Student: The target is a DUF4123 domain-containing protein from Pseudomonas.

Target sequence: MSAYQHLDDLGLLRPANSPSAFVLVEASAERNLLARLEFHGVAHRSLWRLESLSGLEQHAPYLCQVERGSDFDDWLGEHYDRLALTWMFSRRPFPELWQHLRRFSKFEDQGRFFFLRLGHPDALHTYVASLSHAPEPLARLFAEGGIEALYFHGPHSGLSRRVQPLFEQQGDSAATFDGCLVWHEVTTKVDS

Starting minibinder: RDRLLSVTVVFLRLPRPDDDDDTIDLEALALDPGGRIYRFRLRVDKSSGRATVTPPGPSGPATLPVPFPPYFAPITVEFRR

Backbone model:
Amino acid sequence: MSAYQHLDDLGLLRPANSPSAFVLVEASAERNLLARLEFHGVAHRSLWRLESLSGLEQHAPYLCQVERGSDFDDWLGEHYDRLALTWMFSRRPFPELWQHLRRFSKFEDQGRFFFLRLGHPDALHTYVASLSHAPEPLARLFAEGGIEALYFHGPHSGLSRRVQPLFEQQGDSAATFDGCLVWHEVTTKVDS
Amino acid sequence: RDRLLSVTVVFLRLPRPDDDDDTIDLEALALDPGGRIYRFRLRVDKSSGRATVTPPGPSGPATLPVPFPPYFAPITVEFRR
Repeated sequence: MSAYQHLDDLGLLRPANSPSAFVLVEASAERNLLARLEFHGVAHRSLWRLESLSGLEQHAPYLCQVERGSDFDDWLGEHYDRLALTWMFSRRPFPELWQHLRRFSKFEDQGRFFFLRLGHPDALHTYVASLSHAPEPLARLFAEGGIEALYFHGPHSGLSRRVQPLFEQQGDSAATFDGCLVWHEVTTKVDS
Repeated sequence: RDRLLSVTVVFLRLPRPDDDDDTIDLEALALDPGGRIYRFRLRVDKSSGRATVTPPGPSGPATLPVPFPPYFAPITVEFRR
């Protein structure tokens, strides 16, 4: 089953005119992830400046574009249950999204610069949740609607949540509102 | 019994490279669910993948499990009070 098929089965794709799907992933999420990206010719680029990582380059977050029906789409689907990553849904081209996300790669705290773990779904989920009552930072993160939603997929932690900024009134009974954020728990249907 | 505080490491900073050590020193910022920032260091043993938190939390020193591969999973820091 391809990754796009997993997303469709989970109700994460629109029936028509769905936005493109991108992946935020740490390079260490799978043993040979970077080699796999190169082998399949996937549009991918690091969100951190790699020269400052001192041997931790494999933990850098990458933005990857996933083409429906590609070999990489199939490979992601085969690894779906083991591969921790965040799906990003957007109609913007890869270079614009990469440049946008780069603005959030560093965080200053008490005069020191830290790297945001954009590629780790549990870390990014916690960061986004921390902005629930900060509408302007949140709008900037979602590129004023240019990023339509995020889906956090953390198979090790059991994390499976979709989030979007509050654009619309109620649309789903499973949705949870938290300040300026709308959350949806995304679960595989279980016979009950 | 001690109360555990669970936080997720969201930001990382490397203080310096050092090829002589079999450990990696990281500065980390963790967030709790409310977005409160916790500041600490992680000393990670490269061979075992275990991490020690410094300074200790309010309850004292803690040792973190580091799942395979190291640093991939979120690091939940638990402090004893």

Every structure and binding outcome here is a computed prediction, and nothing was measured.

The first step is A28->R, on the binder's second strand, where alanine grazes target F114. What happens?

Tutor: Predicted affinity falls sharply, and no reliable pose emerges. A long, charged side chain may not fit there. The starting design stays as the template, our best so far.

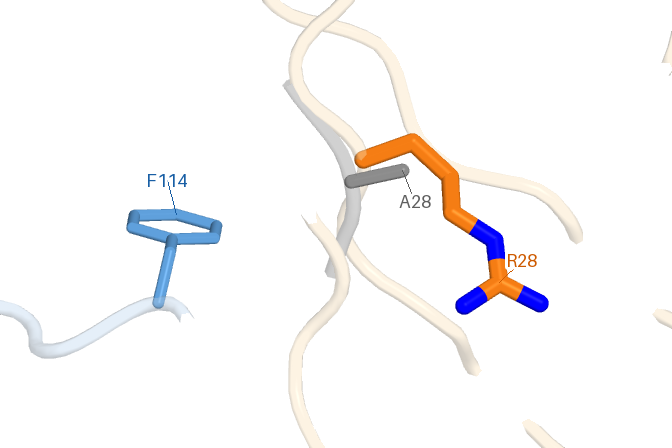
A28->R beside target F114, with the old side chain gray, the new one orange and target residues blue. Throughout, dashed lines are the polar contacts of just the one model drawn; the text counts only contacts that most of the models share.

Student: What about L12->I + D19->R? On the first strand, L12 pairs backbones with target F115 and rests against R117. Loop residue D19 has no lasting contact.

Tutor: The modelled interaction gets stronger, so both swaps enter the template. I12 keeps those contacts and adds target W48, though binder R13 loses a hydrogen bond to target F113's backbone. R19 makes no steady contact. Isoleucine's branched shape suits strands and may help, but neither swap is tested alone.

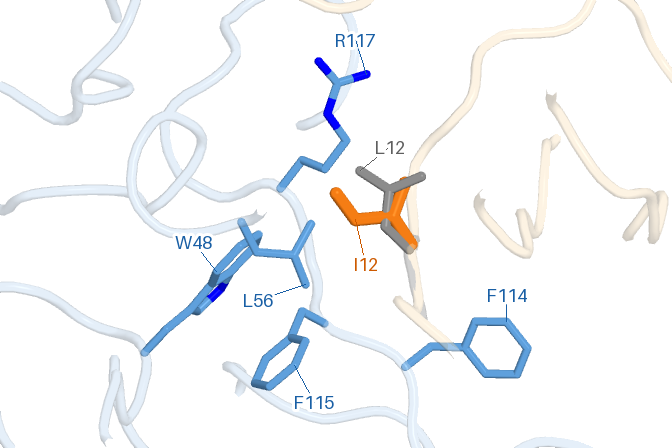
L12->I among target W48, L56, F114, F115 and R117.

Student: On the third strand, R39 forms a salt bridge with target D109 and touches Q110. How does R39->H fare?

Tutor: It ranks lower. Histidine hydrogen-bonds to D109, but it is shorter and mostly uncharged, so it probably cannot replace the salt bridge.

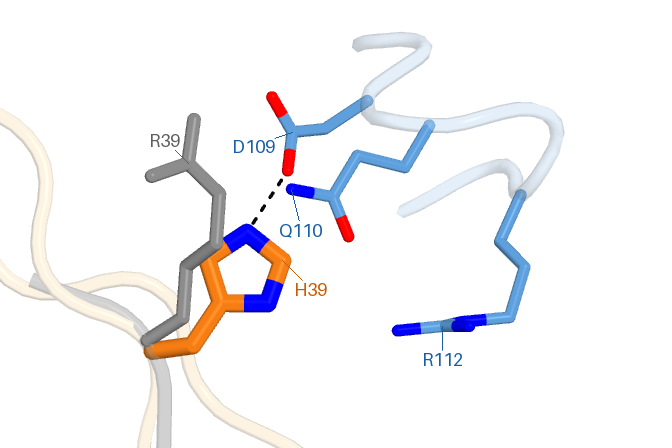
R39->H near target D109, Q110 and R112.

Student: And F72->S? This loop residue lies against target H59 and R117, and its backbone hydrogen-bonds to R117 and H120.

Tutor: Computed binding is about level, and the template stays. Serine keeps only the backbone bond to H120, which suggests the ring adds little in this design.

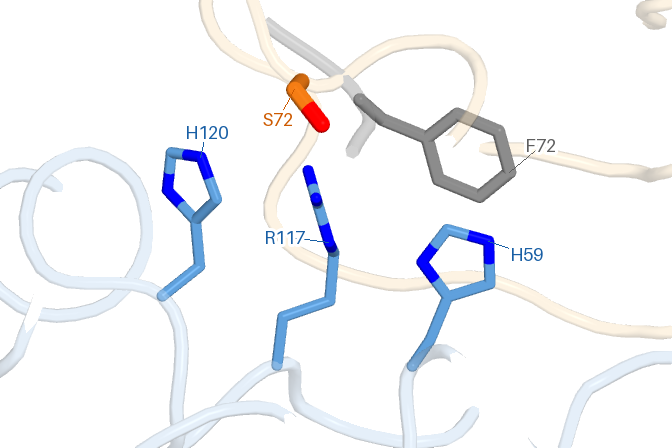
F72->S with target H59, R117 and H120.

Student: Next is R13->L + A28->G. R13 leans on target F114 and the like-charged R112, while A28 skims F114.

Tutor: The design is predicted to bind far more weakly. L13 keeps only F114, G28 still skims it, and binder T8 loses target T126. Glycine may loosen the strand, or arginine's packing may outweigh the repulsion; this pair cannot tell us which.

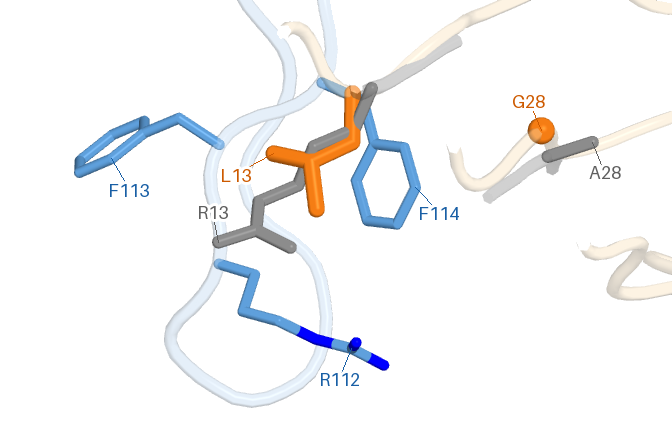
R13->L + A28->G near target R112, F113 and F114.

Student: L26, on the second strand, only brushes target L56. What does L26->A do?

Tutor: Computed binding goes down. Alanine has no steady target contact, although binder R13 regains its bond to target F113. So small a lost contact explains little; leucine may also support the binder's fold.

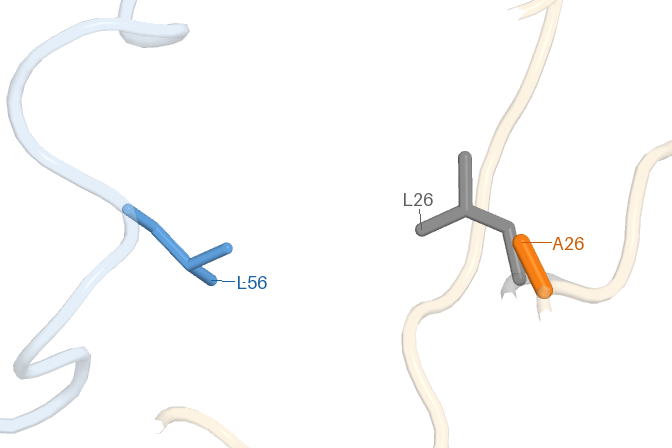
L26->A beside target L56.

Student: How about P17->W + I37->R? Loop residue P17 just reaches target S54, and I37, on the third strand, just reaches F107.

Tutor: Predicted affinity rises, and the template takes both. W17 settles on target L56, while R37 lies against F107 and forms a salt bridge with D109. Binder R39 trades target Q110 for F114 and a bond to D109's backbone, also nearing R112. Added hydrophobic packing and charge pairing could both contribute.

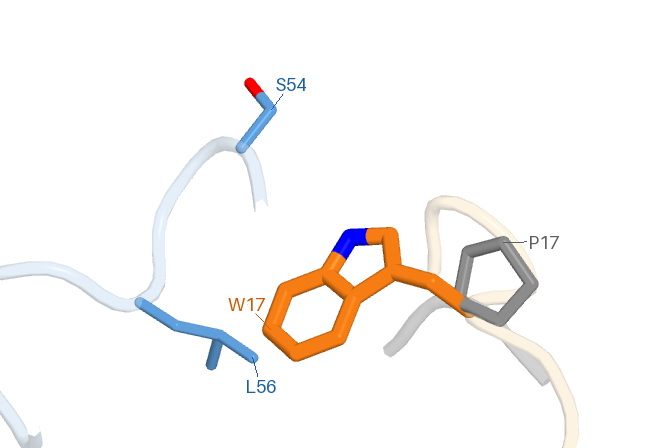
P17->W with target S54 and L56.

Student: Then comes F72->L + A73->S. In this template F72 contacts target W48 and H59, and A73's backbone hydrogen-bonds to R117.

Tutor: The modelled interaction gets weaker. L72 merely grazes target E26, S28, R117 and H120, and S73 grazes H120. Binder P74 also loses its bond to target R117, and I75 leaves D122. The loop seems to sit less well, though either swap could be responsible.

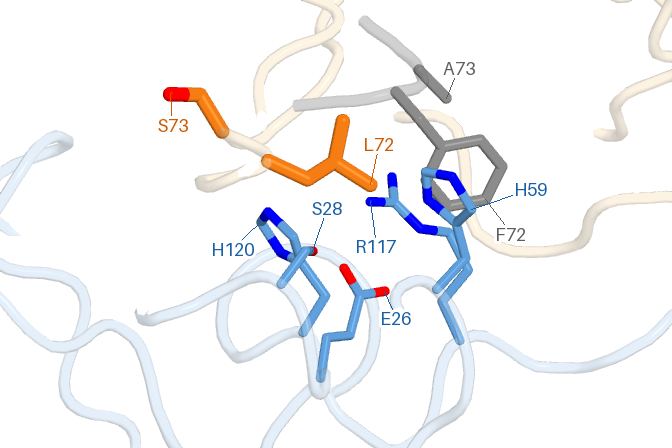
F72->L + A73->S near target E26, S28, H59, R117 and H120, with the old binder laid onto the new pose.

Student: What follows from L31->I + P74->A? L31, on the second strand, sits on target T126, and P74's backbone hydrogen-bonds to R117.

Tutor: Computed binding drops steeply. I31 keeps T126 and adds S130, but binder positions 73 and 74 both lose their bonds to R117. Proline's rigidity may hold the loop in place, though I31 could share the blame.

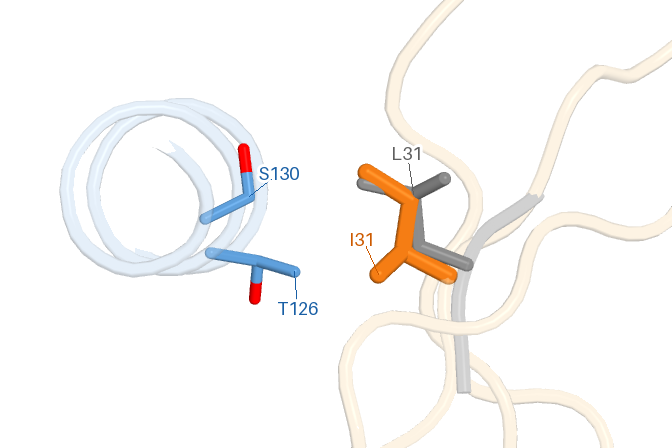
L31->I beside target T126 and S130.

Student: In that loop, Y71 rests on target E26, A29 and H120. What about Y71->L?

Tutor: That is predicted to bind more weakly. Leucine only brushes target S28, and binder A73 loses its bond to R117. The broad aromatic ring probably helps seat the loop.

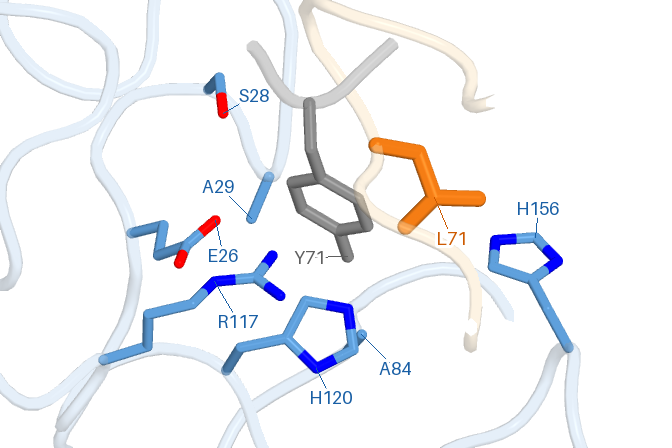
Y71->L among target E26, S28, A29, A84, R117, H120 and H156.

Student: Consider V10->I + R37->Q. On the first strand, V10 pairs backbones with target R117 and touches T126 and Y127. R37 engages F107 and D109.

Tutor: This ranks much lower. I10 keeps valine's contacts, but Q37 has no steady partner, and binder L29 and R39 lose some contact with target D109. Losing the positive charge is the likelier cause, although crowding by I10 remains possible.

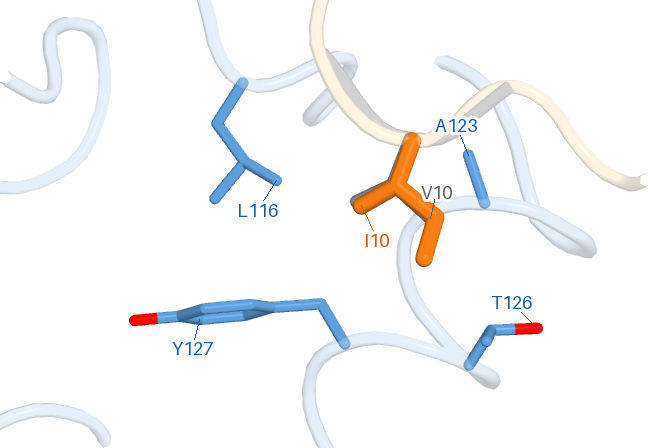
V10->I with target L116, A123, T126 and Y127.

Student: Next door, F11 nestles among target F107, F114, F115, L116 and Y127. How does F11->I do?

Tutor: Predicted affinity falls a long way. Isoleucine keeps all but Y127, while binder V9 loses its bond to target R117, V10 loses Y127 and I12 loses W48. This largely aromatic pocket seems to favor a ring, which may position the whole strand.

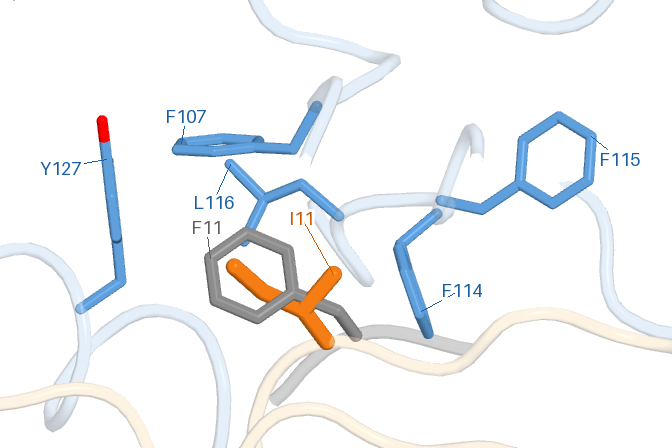
F11->I among target F107, F114, F115, L116 and Y127.

Student: G35, on the third strand, has no regular target contact. What happens with G35->F?

Tutor: The design is predicted to bind more tightly and becomes the template. F35 covers T126, A129 and S130 on a target helix, where the small side chains probably leave room for a ring. Binder V10 also gains target A123, and W17 hydrogen-bonds to S54's backbone.

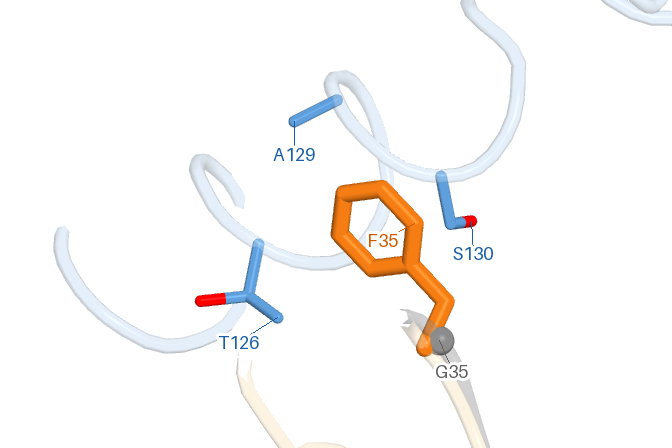
G35->F with target T126, A129 and S130.

Student: And F11->A + F72->S? F11 occupies its aromatic pocket, and F72 touches target W48 and H59.

Tutor: Computed binding goes down. A11 reaches only F107 and F114, S72 hydrogen-bonds to target S28, and binder V10, I12 and W17 lose some packing. F72->S was neutral on an earlier template, so I suspect the missing F11 ring. The contacts do not explain why this drop is smaller than with isoleucine.

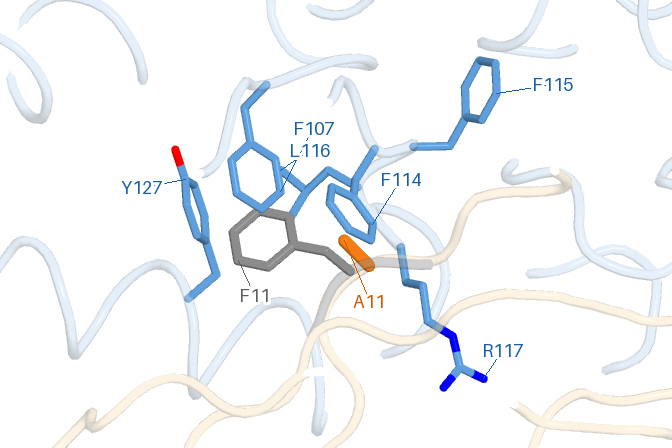
F11->A among target F107, F114, F115, L116, R117 and Y127.

Student: What about P74->T alone, where proline's backbone bonds to target R117?

Tutor: The modelled interaction weakens. T74 has no steady contact, and binder A73 loses its R117 bond too, although F72 gains one. As with alanine, removing proline may let the loop shift.

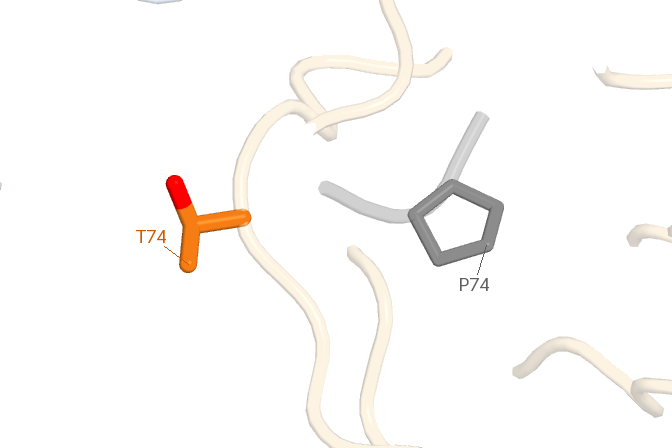
P74->T with the old binder laid onto the new pose and no target residue close enough to draw.

Student: Which design is best overall?

Tutor: The template carrying L12->I + P17->W + D19->R + G35->F + I37->R. It ranks far above the start, with a confidently predicted interface in which R19 now hydrogen-bonds to target S54.

Final sequence: RDRLLSVTVVFIRLPRWDRDDDTIDLEALALDPGFRRYRFRLRVDKSSGRATVTPPGPSGPATLPVPFPPYFAPITVEFRR

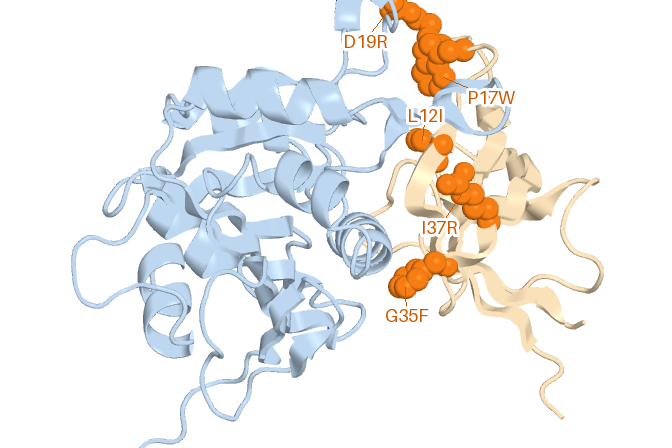
The whole final complex, with the target pale blue, the binder pale orange and side chains that differ from the start as orange spheres.

Student: So what does this target want from a binder?

Tutor: The predictions favor a strand whose positions 10 and 12 pair backbones with target R117 and F115, with phenylalanine at 11 filling the aromatic pocket. They favor another ring at 35 against the target helix, and arginines at 39 and probably 37 facing target D109. Isoleucine at 12 and tryptophan at 17 add hydrophobic contact with target W48 and L56, though each arrived with a second swap.

In the binder's loop, they favor Y71 and a rigid P74, with backbone bonds to target R117, while position 72 appears more tolerant. Avoid shrinking binder F11 or L26, removing the positive charges facing target D109, or putting arginine at binder position 28.